# Side-chain swaps in an antibody Fv against a WH1 domain-containing protein

The target was a WH1 domain-containing protein from Mesangiospermae.

Target sequence: MPPPPPTNGGKLTPNLAMDAEGTRLLNLTVLQRLDPAVEDILITAAHVTLYDFNIDLNQWSRKDVEGSLFVVKRNTQPRFQFIVMNRRNTDNLVEDLLSDFEYELQPPYLLYRNAAQEVNGIWFYNQQDCDAVANLFGRILNAYARVPPKAKVPSTKRFFSPRLYMGVVLIDLC

Starting heavy (VH) and light (VL) chains, each numbered sequentially: VH: EVQLQQSGPELEKPGASVKISCKASGYTLGTFIFNWVKQSNGKSLEWIGNISNSNGATSYNQKFKGRATLTVDKSSSTAYMQLKSLTSEDSAVYYCARDLGPNPALAYWGQGTTLTVSS VL: DIQMTQSPASLSASVGETVTITCRASKNIDDELAWYQQKQGKSPQLLVYNADFLAEGVPSRFSGSGSGTQFSLKINSLQPEDFGSYYCQHYYDVPYTFGGGTKLEIK

Structure prediction before any mutation:
């Protein structure tokens, strides 16, 4: 009979950390099946609902997009995206996190302007997810500001390997 | 941080007009709506109207229509409320507030502007 | 105009008690109702939107409930900082009217 593990104040539920990492790896497999360029999930928000802003009518409305949000790193351009795996229909939301991405934290909402210049709002069921995603967006954008411009060449299919500063992105690239 | 800074206290005579300003800061996208609220006797709250920061579209409480005029200057991020034909019943604290964008609830409030109308 | 009838107008309670404030709309407003707290000499602050969602930073001892015409704000385990005035507001149709307020005082 093996001795029990040390129990001084710390109680570990041995399967909880495994379940979280296992779930992350399963989600990564699903995302890679849809987009083979996806390399890693940087953050997950379990439940979000999307809104869009109609500039001509000056009004917000709900989008038919609701589900789990994943911020991902990719091995081709664009190197960073966020994806909402849509529970409402088969059309997932995919947004590029380029250097000119604009966002604004208005809890429980995260507002953003996408590459097509559309303004959307993300409602987060869990407020901590809203703060965490906004923080990660800021770190990704700051990393772009510190990367020296590449010499000219336009490219449609390249690994992009910029120098990025501390955090998840820096570790993954170096 | 979203902040709303209102202009200072006003003292006016009956029949005069007043214009109160509200400067917004701490936002990037500007898709919110300014709202104006009157508080009488430190108690009663009345919605006066609102104005879109995006395109200047207005809605008014009928009680104030014709006397209150809402405008916005996007270049300075400042909303204005003008109230004319003042009476002593207009003595109150006036707030600007803004919504969350996708939701009309008033998440951010200015510090308030006290208006005193006396002969 | 949609009228918001708020009750009680005033309420005395001790720290640690649970209190409930109610708001009735004169017509169906679905869940388009907010609750605000105003401390003496300060601006109102948003507590609840869409009837039952807490605004950022609002303690979990606050909860909102209701739909249609009947709404409640409940404060469990009352704290010293919870004393002040409370207002409901609908945003179903213009004008976005407020309730008459409830002054919550320490007993």
């Amino acid at each position: 009979m093996p001795p029990p593990p040390p129990t001084n104040g710390g109680k570990l539920t041995p399967n909880l950390a495994m379940d979280a990492e296992g779930t992350r790896l399963l989600n990564l497999t699903v995302l890679q099946r849809l987009d083979p360029a996806v390399e890693d999930i940087l953050i997950t928000a379990a439940h979000v609902t999307l809104y869009d802003f109609n500039i001509d009518l000056n009004q917000w409305s709900r989008k038919d997009v609701e589900g789990s949000l994943f911020v991902v790193k990719r091995n081709t351009q664009p190197r960073f995206q966020f994806i909402v795996m849509n529970r409402r229909n088969t059309d997932n939301l995919v947004e590029d996190l380029l250097s000119d991405f604009e966002y604004e934290l208005q809890p429980p909402y995260l507002l953003y302007r996408n590459a097509a210049q559309e303004v959307n709002g993300i409602w987060f069921y869990n407020q901590q997810d809203c703060d965490a995603v906004a923080n990660l967006f800021g770190r990704i954008l700051n990393a772009y500001a510190r990367v020296p411009p590449k010499a000219k060449v336009p490219s449609t299919k390249r690994f992009f390997s910029p120098r990025l500063y501390m955090g998840v992105v820096l570790i993954d690239l170096c | 941080e979203v902040q709303l800074q209102q202009s200072g206290p006003e003292l006016e005579k009956p029949g005069a007009s007043v214009k109160i300003s509200c400067k917004a800061s701490g936002y990037t996208l500007g898709t919110f709506i300014f709202n104006w609220v009157k508080q009488s006797n430190g108690k009663s709250l009345e919605w006066i109207g609102n104005i879109s920061n995006s395109n200047g579209a207005t809605s008014y409480n009928q009680k104030f229509k014709g006397r209150a005029t809402l405008t916005v200057d996007k270049s300075s991020s400042t909303a204005y409320m003008q109230l004319k034909s003042l009476t002593s019943e207009d003595s109150a604290v006036y707030y600007c507030a803004r919504d969350l964008g996708p939701n009309p609830a008033l998440a951010y409030w200015g510090q308030g502007t006290t208006l005193t109308v006396s002969s | 105009d949609i009228q918001m009838t708020q009750s009680p107008a005033s309420l005395s309670a001790s720290v640690g008690e649970t209190v409930t404030i109610t708001c009735r709309a004169s017509k169906n407003i679905d869940d388009e109702l907010a609750w605000y707290q105003q401390k003496q000499g300060k601006s109102p602050q948003l507590l609840v939107y869409n009837a039952d969602f807490l605004a950022e930073g609002v303690p979990s001892r606050f909860s909102g409930s209701g739909s249609g015409t009947q709404f409640s704000l409940k404060i469990n385990s009352l704290q010293p900082e919870d004393f002040g005035s409370y207002y409901c507001q609908h945003y179903y149709d213009v004008p976005y009217t407020f309730g008459g307020g409830t002054k919550l005082e320490i007993k």

All structures and binding outcomes here were computed, and none was checked by experiment.

## Round 1: light Phe53 to Leu

Light Phe53, in CDR-L2, lay against target Trp123 and was swapped for Leu. The swap proved destabilizing for predicted binding, and the starting design remained the template. The variant could not be placed reliably on the target. Leucine is hydrophobic but lacks a flat ring, which probably made it a poorer partner for tryptophan.

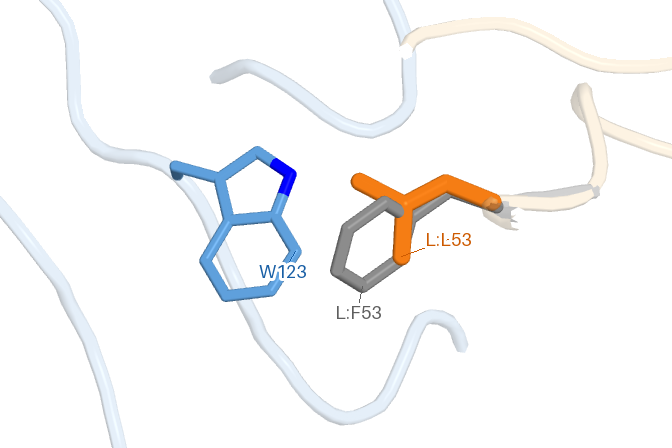
Light Phe53 to Leu is overlaid on the earlier pose beside target Trp123, with the old side chain gray, the new one orange and the target blue. Dashes in these pictures mark polar contacts in a single prediction; the discussion ignores those that don't recur across predictions.

## Round 2: heavy Ser54 to Val

Heavy Ser54, in CDR-H2, rested on target Phe53 and was changed to Val. The variant was predicted to be a better binder and became the template. Valine kept the same partner, so the gain probably came from presenting nonpolar surface to the ring instead of a hydroxyl.

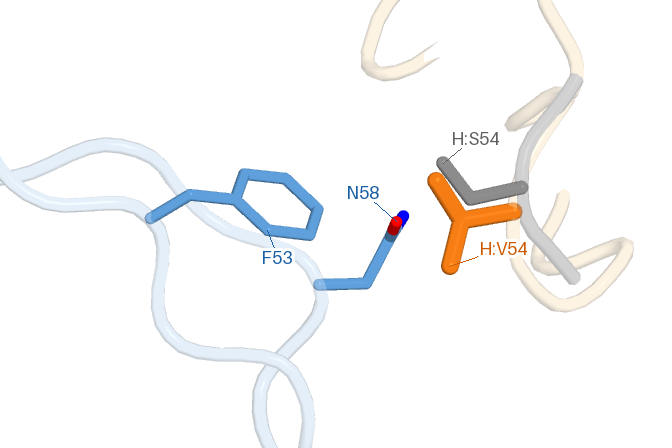
Heavy Ser54 to Val is shown with target Phe53 and Asn58.

## Round 3: heavy Leu29 to Phe and Leu100 to Phe

Heavy Leu29, in CDR-H1, touched target Leu111, Tyr112 and Arg113 and made a backbone hydrogen bond to Glu104. Heavy Leu100, in CDR-H3, met target Pro108 and Tyr109. With Phe at both positions, the binder was expected to attach more firmly, and both swaps were carried forward.

Heavy Phe29 retained the old contacts and extended its packing to target Glu102, Tyr103, Glu104 and Val119, while heavy Phe100 added Pro107. Heavy Gly101 and Asn103 gained hydrogen bonds to target Gln106 and Tyr109, respectively, although a few other contacts disappeared. The larger rings probably covered the target's strands and proline loop more fully, but their contributions could not be separated.

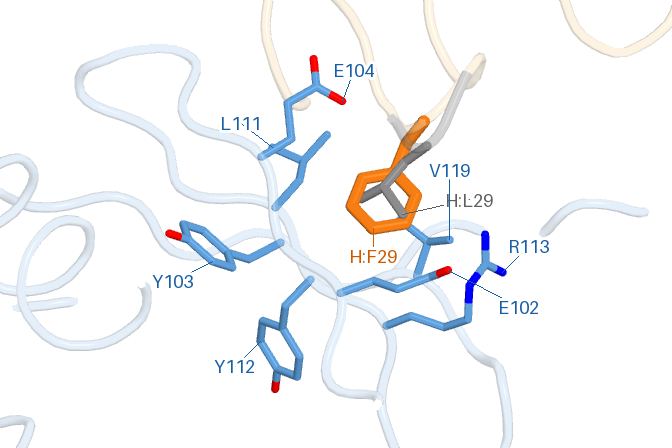
Heavy Leu29 to Phe is shown among target Glu102, Tyr103, Glu104, Leu111, Tyr112, Arg113 and Val119.

## Round 4: heavy Gly101 to Val and light Glu56 to Phe

The backbone of heavy Gly101, in CDR-H3, hydrogen-bonded to target Trp60 and Gln106. Light Glu56, in CDR-L2, touched target Pro107 near the like-charged Asp131. With Val and Phe in their respective places, the binder was modelled as a far looser partner, and the template was kept. No dependable pose emerged. A branched side chain may have crowded the close backbone approach at heavy 101, though the light swap could also have been responsible.

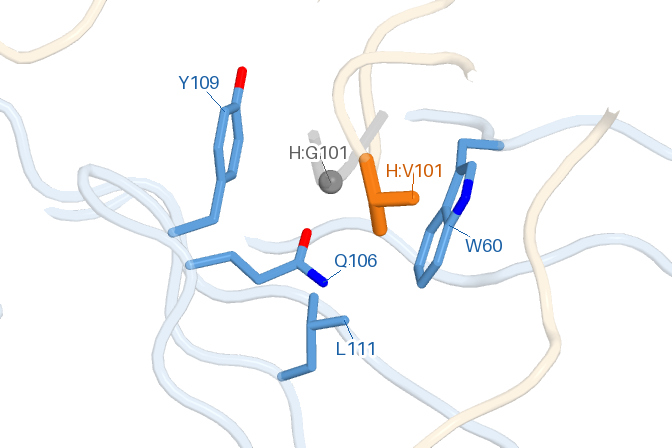
Heavy Gly101 to Val is shown with target Trp60, Gln106, Tyr109 and Leu111.

## Round 5: heavy Phe100 to Val and Gly101 to Ala

Heavy Phe100 covered target Pro107, Pro108 and Tyr109, and heavy Gly101 bonded to Trp60 and Gln106. When they became Val and Ala, predicted binding went down sharply, and neither swap was retained. The binder's position was again uncertain. Lost ring surface, an added methyl in a tight space, or both could explain the drop.

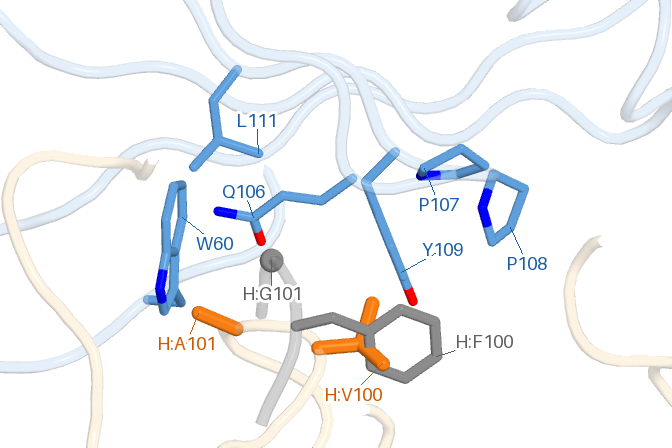
Heavy Phe100 to Val and Gly101 to Ala are overlaid on the earlier pose near target Trp60, Gln106, Pro107, Pro108, Tyr109 and Leu111.

## Round 6: heavy Thr31 to Met and Asn55 to Tyr

Heavy Thr31, in CDR-H1, sat against target Phe53 and Trp60, and heavy Asn55, in CDR-H2, against Asn58. After the swaps to Met and Tyr, the target was predicted to be bound far worse than by the template, which stayed in place.

The pose shifted. Heavy Met31 met target Phe53 and Val119, and heavy Tyr55 met Phe53 and Ile55. Heavy Phe29 lost target Arg113 and Val119, and heavy Val54 lost Phe53. The added bulk of one or both residues probably displaced established packing.

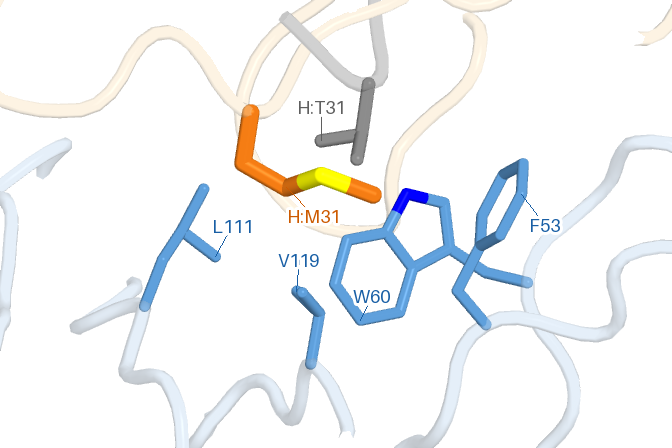
Heavy Thr31 to Met is shown with target Phe53, Trp60, Leu111 and Val119.

## Round 7: heavy Phe29 to Gly and light Tyr49 to Gly

Heavy Phe29 spanned the target patch around Glu104 and Leu111. Light Tyr49, a framework residue, touched target Pro108 and hydrogen-bonded to Trp123. Replacing both with Gly was strongly destabilizing for computed binding, and the variant was dropped. It had no reliable pose, plausibly because two large contact surfaces had been removed at once.

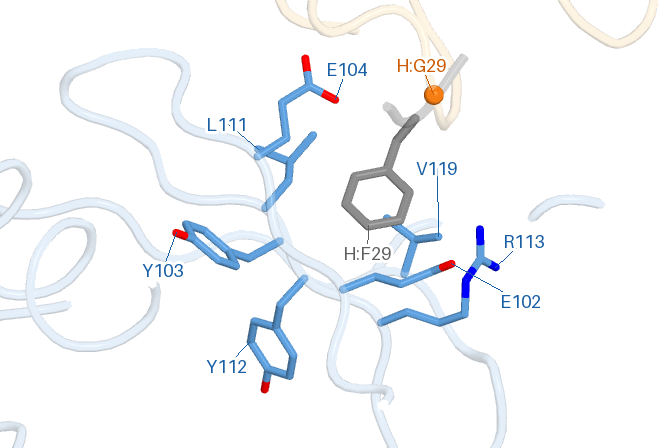
Heavy Phe29 to Gly is overlaid on the earlier pose by target Glu102, Tyr103, Glu104, Leu111, Tyr112, Arg113 and Val119.

## Round 8: heavy Phe29 to His

Heavy Phe29, whose partners included target Leu111, Tyr112 and Val119, was changed to His on its own. This variant was predicted to be a much worse binder than the template and was discarded. Its placement could not be established. Histidine's smaller, polar ring probably suited this partly hydrophobic patch poorly, suggesting that aromaticity alone was insufficient.

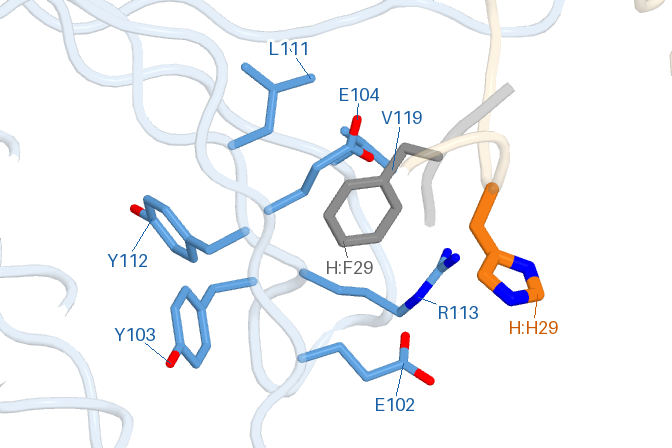
Heavy Phe29 to His is overlaid on the earlier pose by target Glu102, Tyr103, Glu104, Leu111, Tyr112, Arg113 and Val119.

## Round 9: heavy Thr28 to Ile and light Glu56 to Thr

Heavy Thr28, in CDR-H1, engaged target Glu104 through packing and a backbone hydrogen bond. Light Glu56 lay on target Pro107, close to Asp131. Carrying Ile and Thr, respectively, the binder was expected to attach more firmly, and it became the template.

Heavy Ile28 preserved both interactions. Light Thr56 still touched target Pro107 and now hydrogen-bonded to its backbone and to Gln127. These bonds and relief of charge repulsion offered a likely explanation, although neither swap was tested alone.

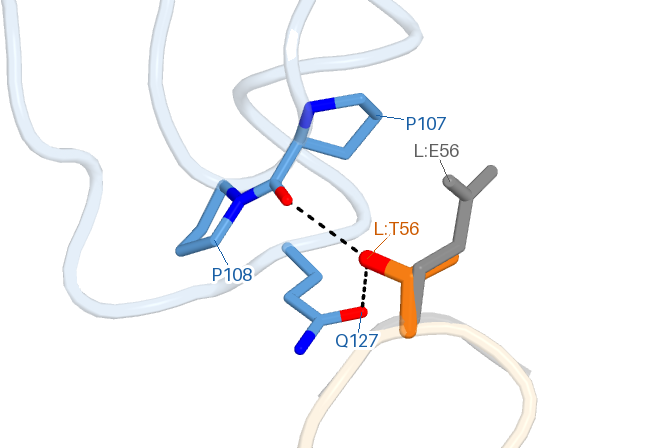
Light Glu56 to Thr is shown with target Pro107, Pro108 and Gln127.

## Round 10: heavy Thr31 to Val

Heavy Thr31, in contact with target Phe53 and Trp60, was swapped for Val. The result was an essentially unchanged partner in the prediction, so Thr was kept. Valine touched the same rings, and heavy Phe100 regained a contact with target Pro107. Threonine and valine have similar shapes, so the hydroxyl appeared dispensable.

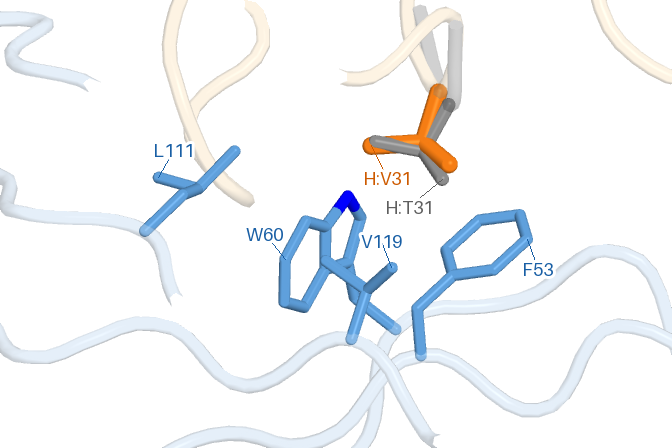
Heavy Thr31 to Val is shown with target Phe53, Trp60, Leu111 and Val119.

## Round 11: heavy Phe29 to Ile, Phe100 to Leu and Gly101 to Ser

Heavy Phe29 covered its broad patch, heavy Phe100 lay on target Pro108 and Tyr109, and heavy Gly101 only grazed Trp60 in this template. With Ile, Leu and Ser in these positions, predicted binding fell steeply, and the template stood.

Heavy Ile29 no longer reached target Glu102, Tyr103 or Arg113, and heavy Leu100 kept only Tyr109. Heavy Ser101 made just glancing contacts, and light Thr56 lost its packing on target Pro107. Reduced coverage probably contributed, but a cost from serine could not be excluded.

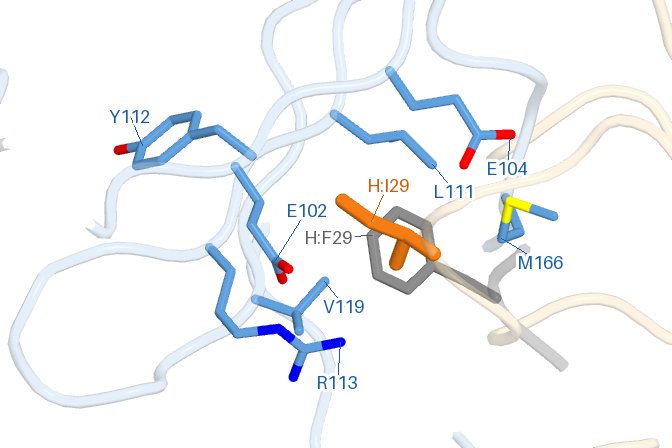
Heavy Phe29 to Ile is shown with target Glu102, Glu104, Leu111, Tyr112, Arg113, Val119 and Met166.

## Round 12: heavy Phe29 to Tyr and light Tyr49 to Trp

Heavy Phe29 lay across the strands bearing target Glu102 and Leu111, while light Tyr49 touched Pro108 and bonded to Trp123. After their swaps to Tyr and Trp, the target was predicted to be bound worse, and neither was adopted.

Heavy Tyr29 kept the packing and added hydrogen bonds to target Glu102. Light Trp49 touched target Pro108, Tyr109 and Trp123 but lacked the hydrogen bond. Light Thr56 also lost its bond to target Pro107, and heavy Asn103 its packing on Tyr109. These losses may have outweighed the new bonds, or partly burying a hydroxyl may itself have been costly.

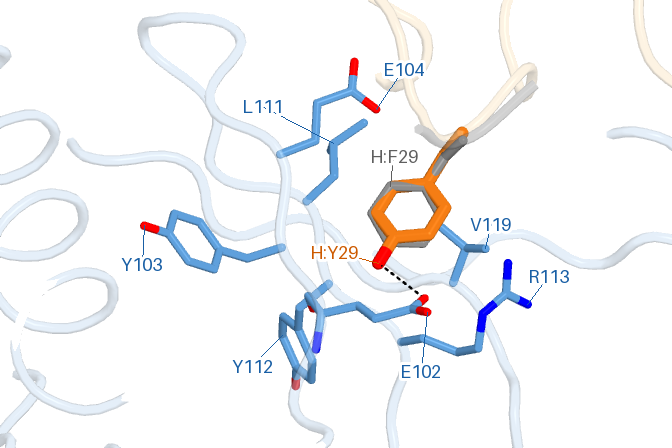
Heavy Phe29 to Tyr is shown among target Glu102, Tyr103, Glu104, Leu111, Tyr112, Arg113 and Val119.

## Round 13: heavy Arg98 to Ile and Tyr108 to Arg

In CDR-H3, heavy Arg98 hydrogen-bonded to target Gln106, which heavy Tyr108 merely brushed. Changing them to Ile and Arg was strongly destabilizing for modelled binding, and the template was retained. Neither new residue held a consistent contact, and heavy Thr31 lost target Trp60. The relocated arginine did not restore the bond, and the swaps may also have disturbed the base of the loop.

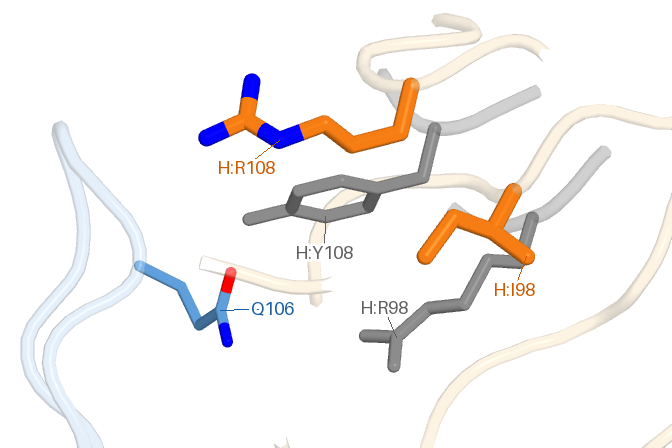
Heavy Arg98 to Ile and Tyr108 to Arg are shown with target Gln106.

## Round 14: heavy Gly26 to Met, Ser52 to Gly and Ala57 to Lys

Heavy Gly26, in CDR-H1, and heavy Ser52 and Ala57, in CDR-H2, had no persistent target contacts. The variant with Met, Gly and Lys was predicted to be a better binder and became the template.

Heavy Met26 only grazed target Glu104, heavy Gly52 brushed Asn58, and heavy Lys57 stayed out of contact. However, heavy Thr31 gained target Val119, and heavy Val54 traded packing on Asn58 for a backbone hydrogen bond to it and contact with Ile55. The benefit was probably indirect, through loop adjustment, and could not be assigned to one swap.

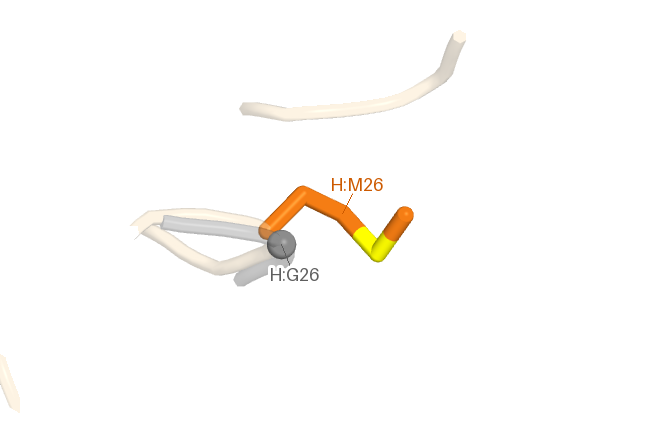
Heavy Gly26 to Met is shown, with no target residue near enough to draw.

## Round 15: light Val94 to Tyr

Light Val94, in CDR-L3, made no lasting target contact and was swapped for Tyr. The binder was expected to attach with about equal firmness, so Val was kept. Tyrosine also found no partner, suggesting that this position lay outside the interface.

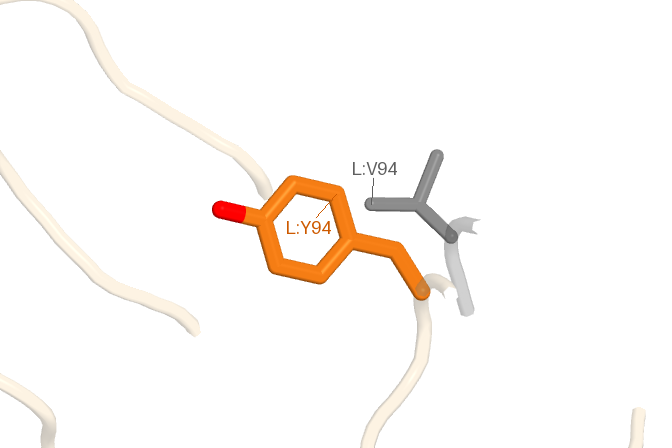
Light Val94 to Tyr is shown, with no target residue within drawing range.

## The resulting design

The round 14 template was best overall, with a confidently modelled interface and far better predicted binding than the start. It carried heavy Met26, Ile28, Phe29, Gly52, Val54, Lys57 and Phe100, together with light Thr56.

Final sequences: VH: EVQLQQSGPELEKPGASVKISCKASMYIFGTFIFNWVKQSNGKSLEWIGNIGNVNGKTSYNQKFKGRATLTVDKSSSTAYMQLKSLTSEDSAVYYCARDFGPNPALAYWGQGTTLTVSS VL: DIQMTQSPASLSASVGETVTITCRASKNIDDELAWYQQKQGKSPQLLVYNADFLATGVPSRFSGSGSGTQFSLKINSLQPEDFGSYYCQHYYDVPYTFGGGTKLEIK

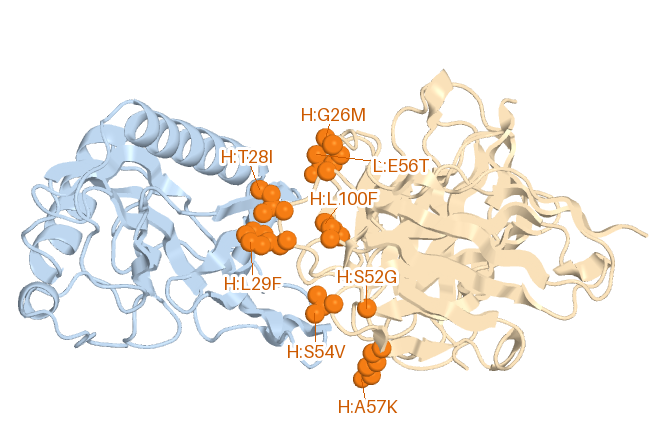
The final complex is shown with the target pale blue, the binder pale orange and the changed side chains as orange spheres.

## What the predictions favored

The predictions favored large nonpolar rings at heavy 29, over the target strands around Glu104 and Leu111, and at heavy 100, against Pro108 and Tyr109. They favored an aromatic residue at light 53 beside target Trp123, and compact branched residues at heavy 31 and 54 against target Phe53 and its neighbors. Heavy Pro102, never varied, sat among target Tyr51, Trp60 and Tyr109.

The preferred polar contacts linked heavy Arg98 to target Gln106, light Tyr49 to Trp123, and a small, uncharged light Thr56 to Pro107 and Gln127. Backbone bonds tied heavy 28 and 29 to target Glu104, heavy 53 to 55 to Asn58, and heavy Gly101 to Trp60 and Gln106.

The clearest swaps to avoid were heavy Phe29 to His and light Phe53 to Leu. Evidence from combined swaps also argued, less firmly, against any side chain at heavy 101, extra bulk at heavy 31 and 55, an acid at light 56, and replacing heavy Arg98 or light Tyr49.